# Design review of a minibinder against a Moorena Uma2 family endonuclease

This site on a Uma2 family endonuclease from Moorena poses a mixed chemical problem. A strand edge offers backbone groups that need hydrogen-bond partners, while the helices beside it present nonpolar side chains interspersed with polar and charged ones. The starting design, an 85-residue minibinder, pairs its third strand with that edge and sets two helices against the flanking surfaces.

Target sequence: MQSPSITNSLDAFLQQPNIEASPAWEFIHGHPKQKPMPTLFHSRLQRNLVNAINNQTHACVAIQELRCIIPPLSPVPDIVVVKRDRLGDQDGPLQGSPDWLIEIRSPDQSTLDLQNKILHFRCAFRWRIKFATGRTS

Starting binder sequence: MRLAAPPIAPRRGRALAEAFRRAGDREELAALIRALPPGVEAVIVLPNRDSFPREERRRILRTIARVYARERGIPVDERDYDFPD

Predicted structure:
Amino acid sequence: MQSPSITNSLDAFLQQPNIEASPAWEFIHGHPKQKPMPTLFHSRLQRNLVNAINNQTHACVAIQELRCIIPPLSPVPDIVVVKRDRLGDQDGPLQGSPDWLIEIRSPDQSTLDLQNKILHFRCAFRWRIKFATGRTS
Amino acid sequence: MRLAAPPIAPRRGRALAEAFRRAGDREELAALIRALPPGVEAVIVLPNRDSFPREERRRILRTIARVYARERGIPVDERDYDFPD
């Protein structure tokens, strides 16, 4: 399996066959970037957030690892929350920005990747960042 | 086996969360992200306030807070999850 080549075009990126690898490839700042492998904590938190949100509300759906097409970007957020009426019959990526986006950053990951991803979403969101501080043992 | 990086002190974490809530534009947010200390664990929520009524937004945010706290074995601090409108 070959990594997607560098491209300046979203359309060219989306046609490459390997972008839905595990982990998936995103198109950010005109470059394909592969998401980092999740840890057990990341995966468990992601699963439990999706389940808990979906148990608390009927107006929207939380979905993990759904590709979004937000030209000139194609992110694959850890979790999107989308109004139910935006989910139609068509299978495929979400067209446009999700209603909410949730990213899980572990302490071992660089803040540079976080900066690049969050700042690039500016046109789609009124945004807030919520910190959760962990406990030391 | 790898030791987890220590979390930031709770008082400092609340100060950072408050600064992020007050950020009014992209450049303020960019400056705050650049100033994050290394090793900060975060669950970053980018809400579209206009997508859901206030009560639904509060419900979703509280759910996120409670799940995270349970997964980390820490008390919930609802001040960290209260967004201004």

All structures here are computed models, and all binding outcomes are predictions drawn from them, not measurements. Each trial mutates the incumbent, the best binder so far. Target residues are labelled as such, and all others belong to the binder.

Trial 1. The mutations are Gly39 to Val, Ala42 to Trp, Phe52 to His and Ile74 to Trp. Loop residue Phe52 sits among target Cys60, Val81, Lys83, Asp99 and Trp100, Ala42 pairs with target Arg105, and the other two are peripheral. The variant's predicted affinity is lower, so the starting design stays. His52 hydrogen-bonds to target Trp100 but leaves target Val81 and Lys83. A smaller, polar ring may fill this pocket less well, though the other mutations could contribute.

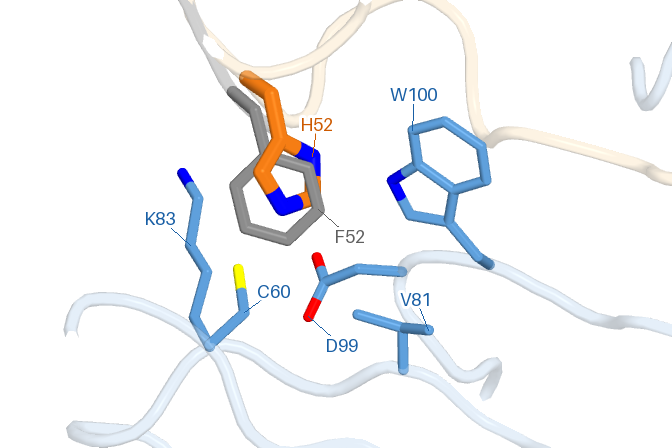
Phe52 to His beside target Cys60, Val81, Lys83, Asp99 and Trp100, with the old side chain gray, the new one orange and target residues blue. Only one of the repeated predictions is pictured each time, with dashes for its possible hydrogen bonds; the text goes by what most predictions agree on, which may be fewer bonds.

Trial 2. Two loop positions change, Gly13 to Gln and Phe20 to Tyr. Gly13 grazes target Phe131, and Phe20 rests on target Ile129 and Phe131. Calculations indicate that the pair is roughly neutral toward complex formation, and it is not kept. Gln13 gains a hydrogen bond to target Thr133 while Tyr20 loses target Ile129, changes that may offset each other.

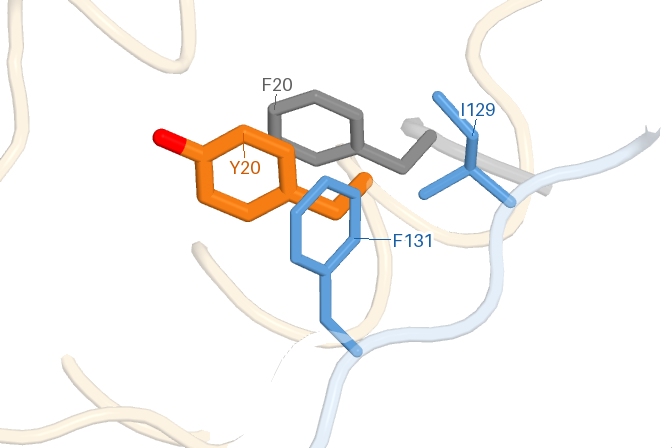
Phe20 to Tyr with target Ile129 and Phe131.

Trial 3. Ala17 to Val accompanies Val45 to Gln. Ala17 lightly meets target Ile129 and Phe131, while Val45, on the pairing strand, lies against target Trp100 and Ile102. The modelled complex forms about as readily, and the incumbent stays. Gln45 exchanges its packing for a hydrogen bond to target Trp100, which suggests that a polar group is tolerable here when it has a partner.

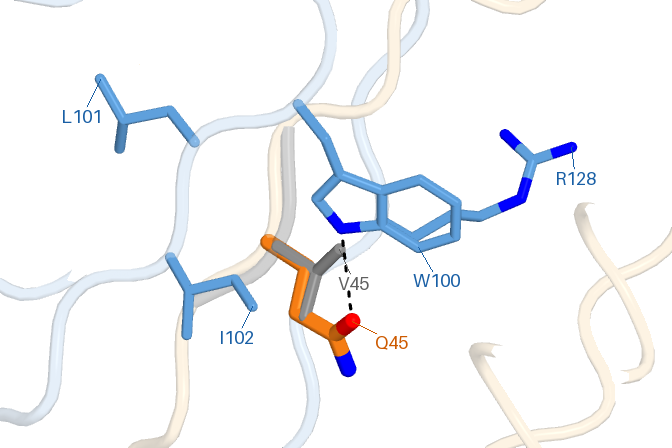
Val45 to Gln with target Trp100, Leu101, Ile102 and Arg128.

Trial 4. This trial combines Phe20 to Val, Val43 to Ala, Glu56 to Ala and Val67 to Phe. Phe20 contacts target Ile129 and Phe131, and Val43 skims the area around target Leu45 and Ile102. In the second helix, Glu56 hydrogen-bonds to target Thr57 and Val67 meets target Asn48 and Leu49. The predicted binding outlook is strongly negative, and the set is dropped. The model cannot place this binder reliably, so contacts offer no explanation.

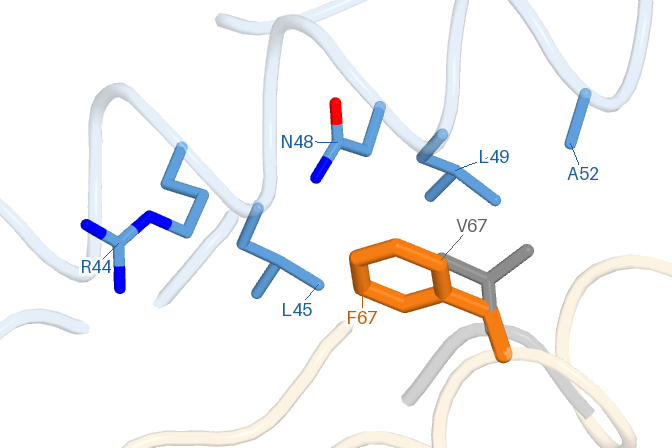
Val67 to Phe with target Arg44, Leu45, Asn48, Leu49 and Ala52.

Trial 5. The mutations are Val43 to Lys, Glu56 to Asn, Thr63 to Arg and Ile74 to Tyr. Val43 lies near target Ile102, Glu56 bonds to target Thr57, Thr63 meets target Ala52, Ile53 and Gln56, and Ile74 brushes target Thr133. With these changes, recognition is expected to deteriorate sharply, and the incumbent stays. Again no dependable arrangement emerges. This set and the previous one both alter Val43 and Glu56, which casts suspicion on those positions without isolating either.

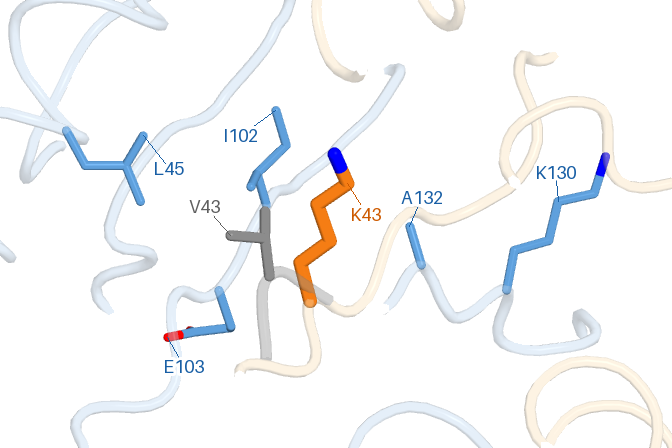
Val43 to Lys with target Leu45, Ile102, Glu103, Lys130 and Ala132.

Trial 6. Ile44 to His comes with Arg49 to Gln, Phe52 to Tyr and Tyr81 to Ile. Ile44 pairs with target Glu103 and reaches target Leu114, Ile118 and Ile129. Arg49 sits near the like charge of target Arg126, Phe52 fills its pocket, and Tyr81 has no lasting contact. Predicted affinity is far lower, and the variant is discarded. In a shifted pose, His44 keeps its backbone bond but loses both target isoleucines, while Tyr52 bonds to target Asp99 and loses target Val81. Lost nonpolar packing plausibly outweighs any relief of charge repulsion.

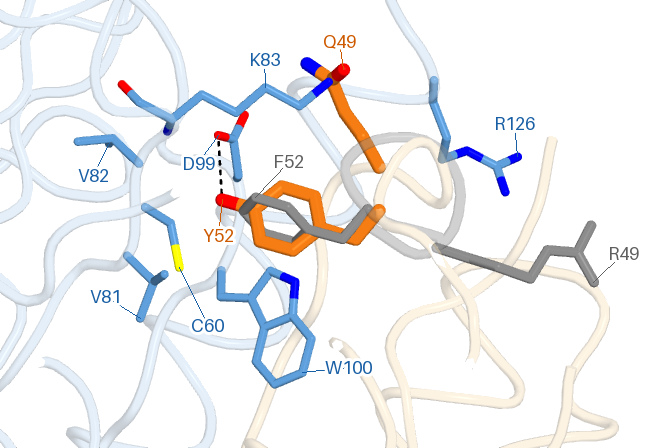
Phe52 to Tyr and Arg49 to Gln with target Cys60, Val81, Lys83, Asp99, Trp100 and Arg126.

Trial 7. Ala42 to Ser is paired with Thr63 to Ile. Ala42 bonds to the backbone of target Arg105 and touches target Phe131, while Thr63 faces target Ala52, Ile53 and Gln56. Calculations indicate that the pair favors complex formation, and the variant becomes the incumbent. Ile63 has the same neighbors, and Ser42 keeps the strand bond but leaves target Phe131. The binder shifts, bringing Arg26 and Leu29 to target Gln115. Isoleucine may suit its largely nonpolar patch better than threonine, but neither mutation is tested alone.

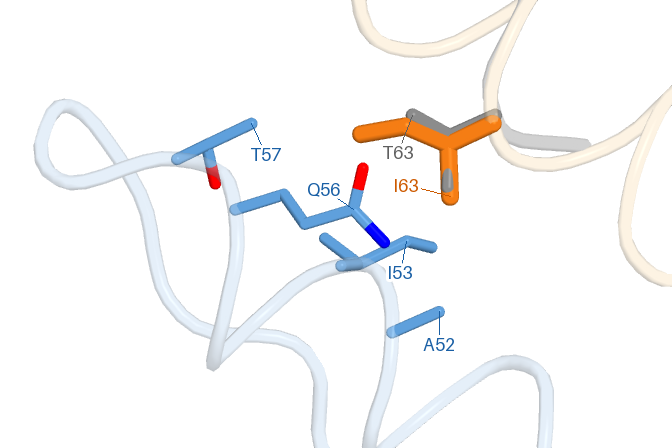
Thr63 to Ile with target Ala52, Ile53, Gln56 and Thr57.

Trial 8. The mutations are Pro6 to Phe, Phe20 to Pro, Asp25 to Ser and Pro47 to Ala. Pro6 and Asp25 have no stable contacts, Phe20 meets target Ile129 and Phe131, and Pro47 meets target Trp100 and Arg128. The modelled complex forms more readily, and all four are carried forward. Ala47 retains target Trp100, Ser25 grazes target Arg122, and neither Phe6 nor Pro20 holds a contact. The pose moves so that Leu3 lies against target Arg122 and Phe125, and the Gly24 backbone bonds to that arginine. Removing proline from two strands may ease their geometry, though the credit cannot be divided.

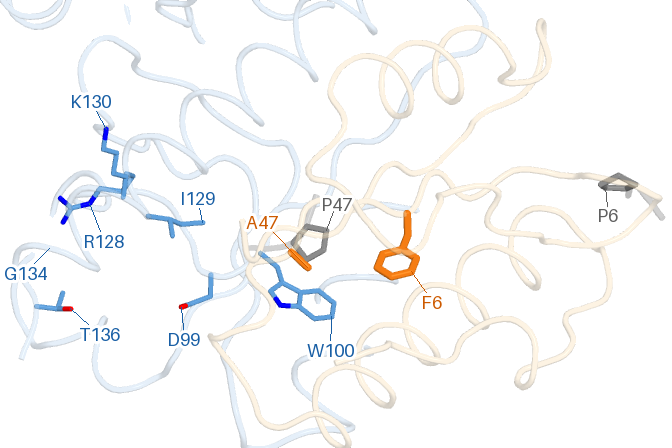
Pro47 to Ala and Pro6 to Phe with target Trp100, Arg128, Ile129, Lys130, Gly134 and Thr136.

Trial 9. Arg26 to Ala joins Gly39 to Asp. Arg26, in the first helix, leans on target Leu119, and Gly39 brushes target Pro107. The predicted binding outlook is about neutral, so the incumbent stays. Ala26 only skims target Leu119 and Arg122, Asp39 remains marginal, and Ser42 loses its packing against target Arg105. Neither that packing nor the Arg26 side chain appears essential.

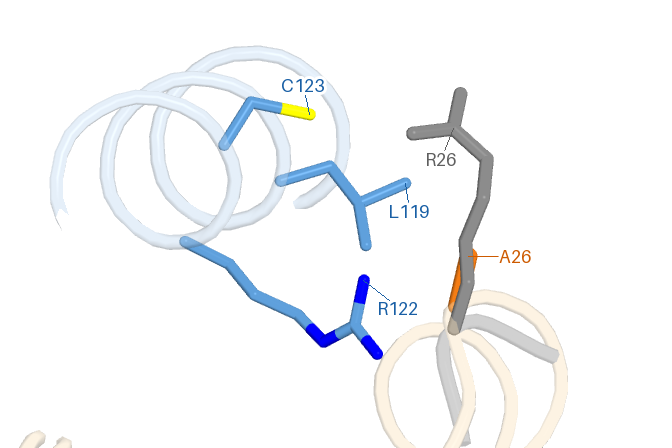
Arg26 to Ala with target Leu119, Arg122 and Cys123.

Trial 10. This trial makes Gly24 to Glu, Glu41 to Leu, Ile60 to Ser and Leu61 to Thr. Gly24 bonds to target Arg122, and Glu41 meets target Phe41 and Pro107. Ile60 covers target Cys60 and Trp100, with Leu61 just reaching the latter. Predicted affinity is far lower, and the set is dropped. Glu24 keeps the backbone bond and Leu41 finds target Phe41, His42 and Ile104, but Ser60 loses target Cys60 and Leu3 loses target Arg122. Small polar residues at 60 and 61 probably weaken the nonpolar cover around target Trp100.

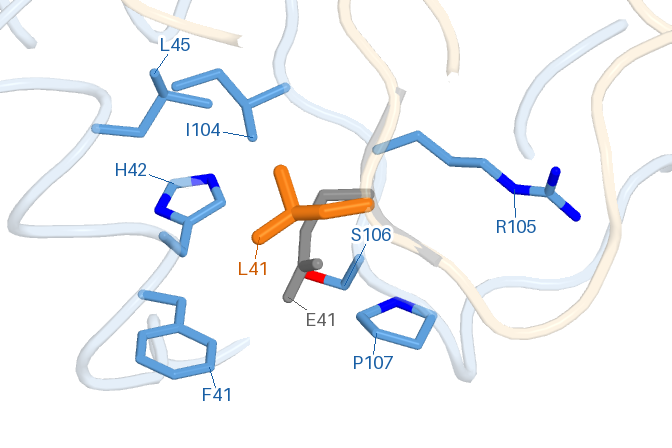
Glu41 to Leu with target Phe41, His42, Ile104 and Pro107.

Trial 11. The mutations are Ser25 to Asp, Leu36 to Phe, Asn48 to Ser and Phe52 to Val. Ser25 grazes target Arg122, and Leu36 grazes target Arg105 and Leu114. Asn48 pairs with target Asp99, and the Phe52 pocket now includes target Ala59. Calculations indicate that the set disfavors complex formation, and it is not kept. Phe36 gains packing and Ser48 preserves the pairing, but Val52 reaches only target Asp99 and Trp100. The pose shifts, and Leu3 and Gly24 release target Arg122. An underfilled pocket is one likely cause.

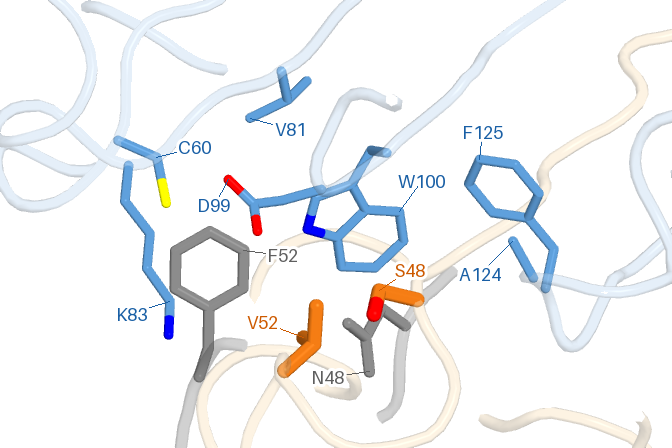
Phe52 to Val and Asn48 to Ser with target Cys60, Val81, Lys83, Asp99 and Trp100.

Trial 12. Leu3 to Tyr accompanies Ala47 to His. Leu3 rests on target Arg122 and Phe125, and Ala47 on target Trp100. The modelled complex forms less readily, leaving the incumbent in place. His47 still meets target Trp100, but the binder shifts, Tyr3 moves to target Ile129, and Gly24 and Leu29 lose target Arg122. Extra bulk at either position may disturb the fit around that arginine.

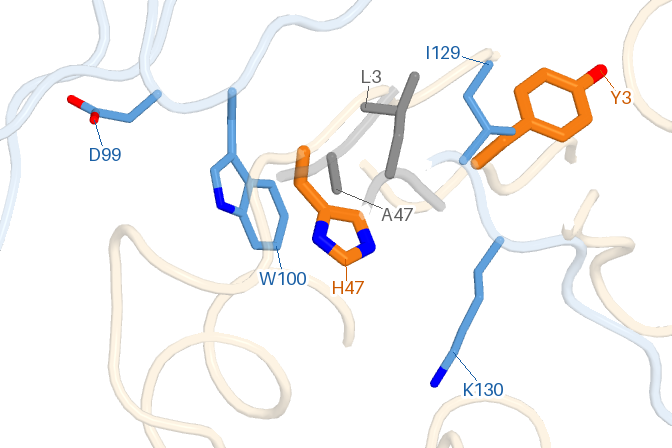
Leu3 to Tyr and Ala47 to His with target Asp99, Trp100, Ile129 and Lys130, the old binder overlaid on the new pose.

Trial 13. Ala47 to Phe is combined with Phe52 to Leu. Both old residues touch target Trp100, and Phe52 also spans target Ala59, Cys60, Val81, Lys83 and Asp99. The predicted binding outlook is negative, and the pair is dropped. Phe47 gains no new partner, while Leu52 retains only target Cys60 and Trp100. Hydrophobicity alone seems insufficient at 52, although bulk at 47 may share the blame.

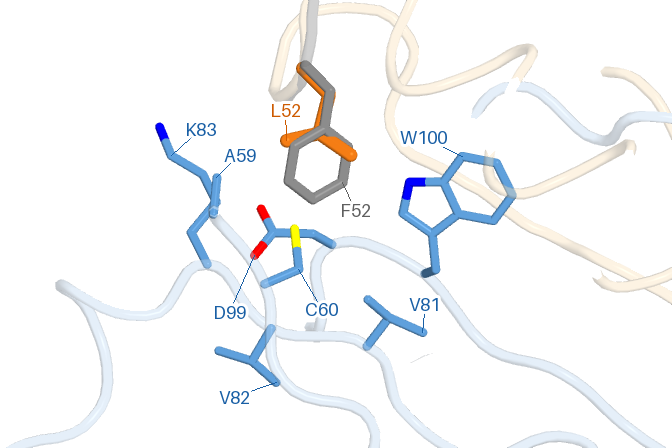
Phe52 to Leu with target Ala59, Cys60, Val81, Lys83, Asp99 and Trp100.

Trial 14. The mutations are Arg26 to Glu and Glu41 to Tyr. Arg26 contacts target Leu119, and Glu41 contacts target Phe41 and Pro107. Recognition is expected to continue essentially unaltered, so the incumbent stays. Glu26 forms salt bridges with target Arg122 and Arg126, while Tyr41 bonds to target Thr39 and adds target His42 and Ser106. The cost of stripping water from these polar groups may cancel the benefit.

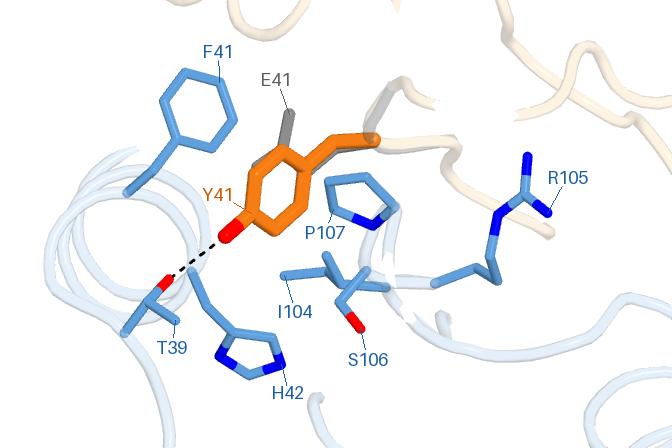
Glu41 to Tyr with target Thr39, Phe41, His42, Ser106 and Pro107.

Trial 15. Ser51 to Tyr comes with Ile60 to Tyr. Ser51 hydrogen-bonds to target Lys83 and Asp99, and Ile60 lies on target Cys60 and Trp100. Predicted affinity is lower than the incumbent's, and neither is kept. Tyr51 loses the bond to target Asp99, Tyr60 trades target Cys60 for target Thr57, and Glu56 loses its bond to that threonine as the pose shifts. The rings may be too large for the rim of the Phe52 pocket.

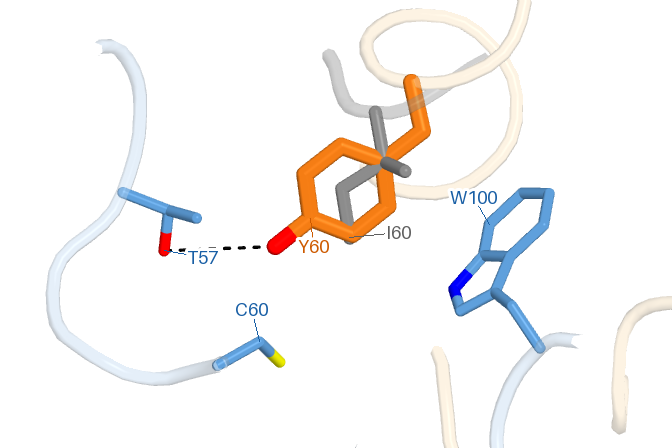
Ile60 to Tyr with target Thr57, Cys60 and Trp100.

Trial 16. This trial makes Pro37 to Trp and Tyr68 to Trp. The Pro37 backbone bonds to target Arg105, and Tyr68 skims target Leu45. Calculations indicate that the pair disfavors complex formation, and it is discarded. Both contacts persist. Ser42 loses packing against target Arg105, but that also happens without penalty in trial 9, so the contacts do not explain this result.

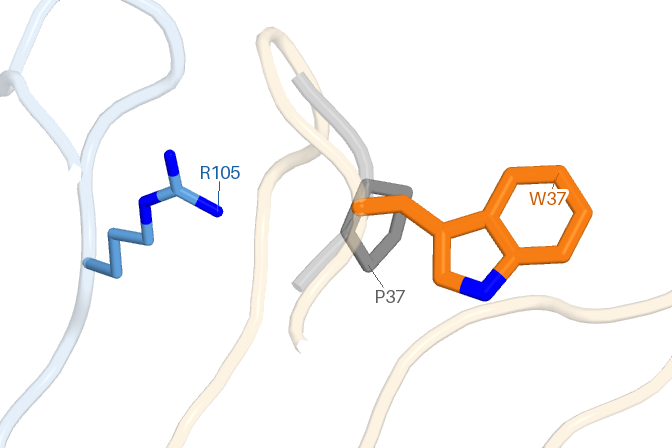
Pro37 to Trp with target Arg105.

Trial 17. Leu46 to Asp joins Arg66 to Gly. Leu46 pairs with target Leu101 and nestles against it and target Ile118 and Phe121, while Arg66 hydrogen-bonds to target Gln56. The modelled complex forms less readily, and the incumbent stays. In a shifted pose, Asp46 keeps the pairing but loses target Ile118 and Phe121, and Gly66 has no lasting contact. A carboxylate is probably costly in this nonpolar patch, and glycine may also loosen the helix.

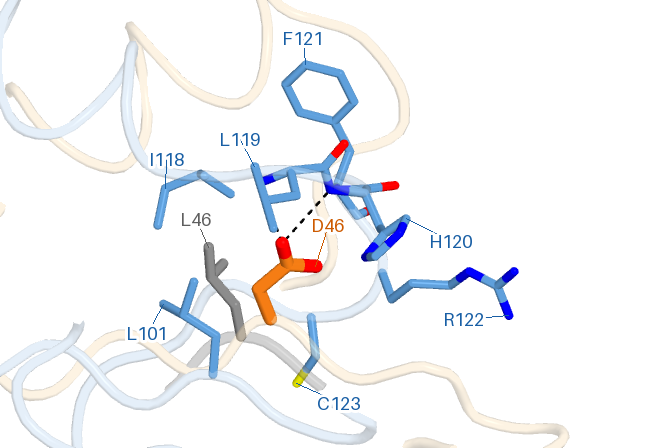
Leu46 to Asp with target Leu101, Ile118, Phe121 and Arg122, the old binder overlaid on the new pose.

Trial 18. The mutations are Pro37 to Gln and Arg59 to Ser. Pro37 bonds through its backbone to target Arg105, and Arg59 bonds to the backbone of target Gln56. Recognition is expected to deteriorate, and the pair is not kept. Both bonds disappear, as do the Arg66 bond to target Gln56 and the Leu46 contact with target Ile118. Serine is probably too short to replace arginine, and since both replacements of Pro37 accompany a decline, its rigidity may help shape the loop.

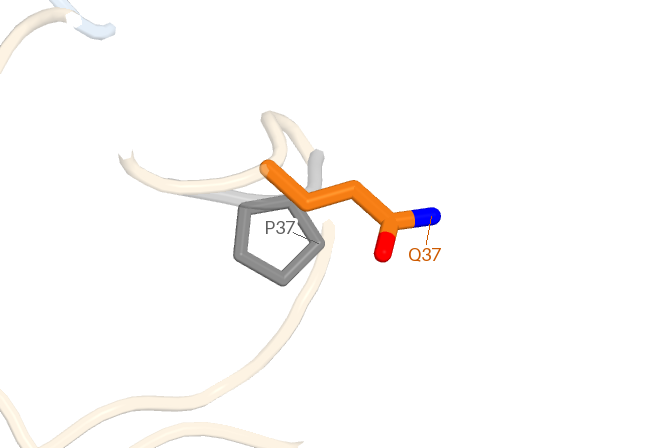
Pro37 to Gln, with no target residue near enough to draw.

The best design overall is the incumbent from trial 8, which is predicted to bind far better than the start. It carries Ala42 to Ser and Thr63 to Ile from trial 7, together with Pro6 to Phe, Phe20 to Pro, Asp25 to Ser and Pro47 to Ala.

Final binder sequence: MRLAAFPIAPRRGRALAEAPRRAGSREELAALIRALPPGVESVIVLANRDSFPREERRRILRIIARVYARERGIPVDERDYDFPD

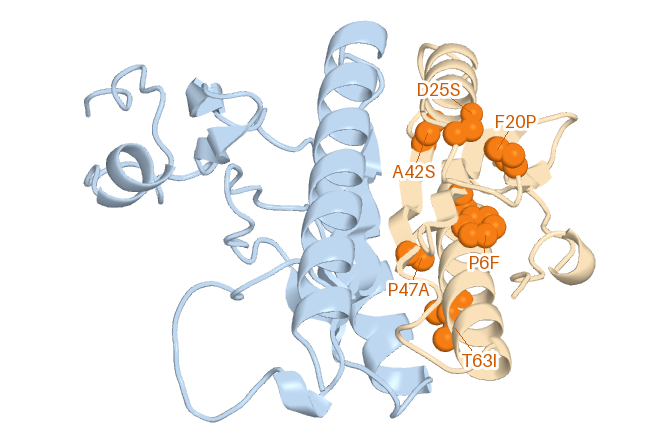
The whole final complex, with the target pale blue, the binder pale orange and side chains that differ from the start as orange spheres.

The predictions favor a binder whose strand residues 42, 44, 46 and 48 pair with the backbone of target Arg105, Glu103, Leu101 and Asp99. Pairing alone seems insufficient, since it survives in several poorer variants. Nonpolar Ile44 and Leu46 are favored against target Leu114, Ile118 and Phe121, with Leu29 and Ile33 covering the same target helix. Because every trial changes several residues, all such side-chain preferences are inferences.

Around target Trp100, the models favor phenylalanine at 52, a medium aliphatic residue at 60, and small residues at 47 and 51. Every replacement of Phe52 loses target Val81 and belongs to a poorer variant. Ile63, Ile64 and Val67 extend the nonpolar face over target Leu49, Ala52 and Ile53, bordered by hydrogen bonds from Glu56, Arg59 and Arg66 to target Gln56 and Thr57. The favored pose also keeps Leu3 and the Gly24 backbone against target Arg122, and Pro37 beside target Arg105.

The predictions argue against polar or charged residues at 44, 46 and 60, and against large rings at 47, 51 and 60. They also suggest caution in changing Val43 and Glu56 together. Position 26 appears tolerant, but added salt bridges there, tried alongside a new hydrogen bond from position 41, bring no predicted gain.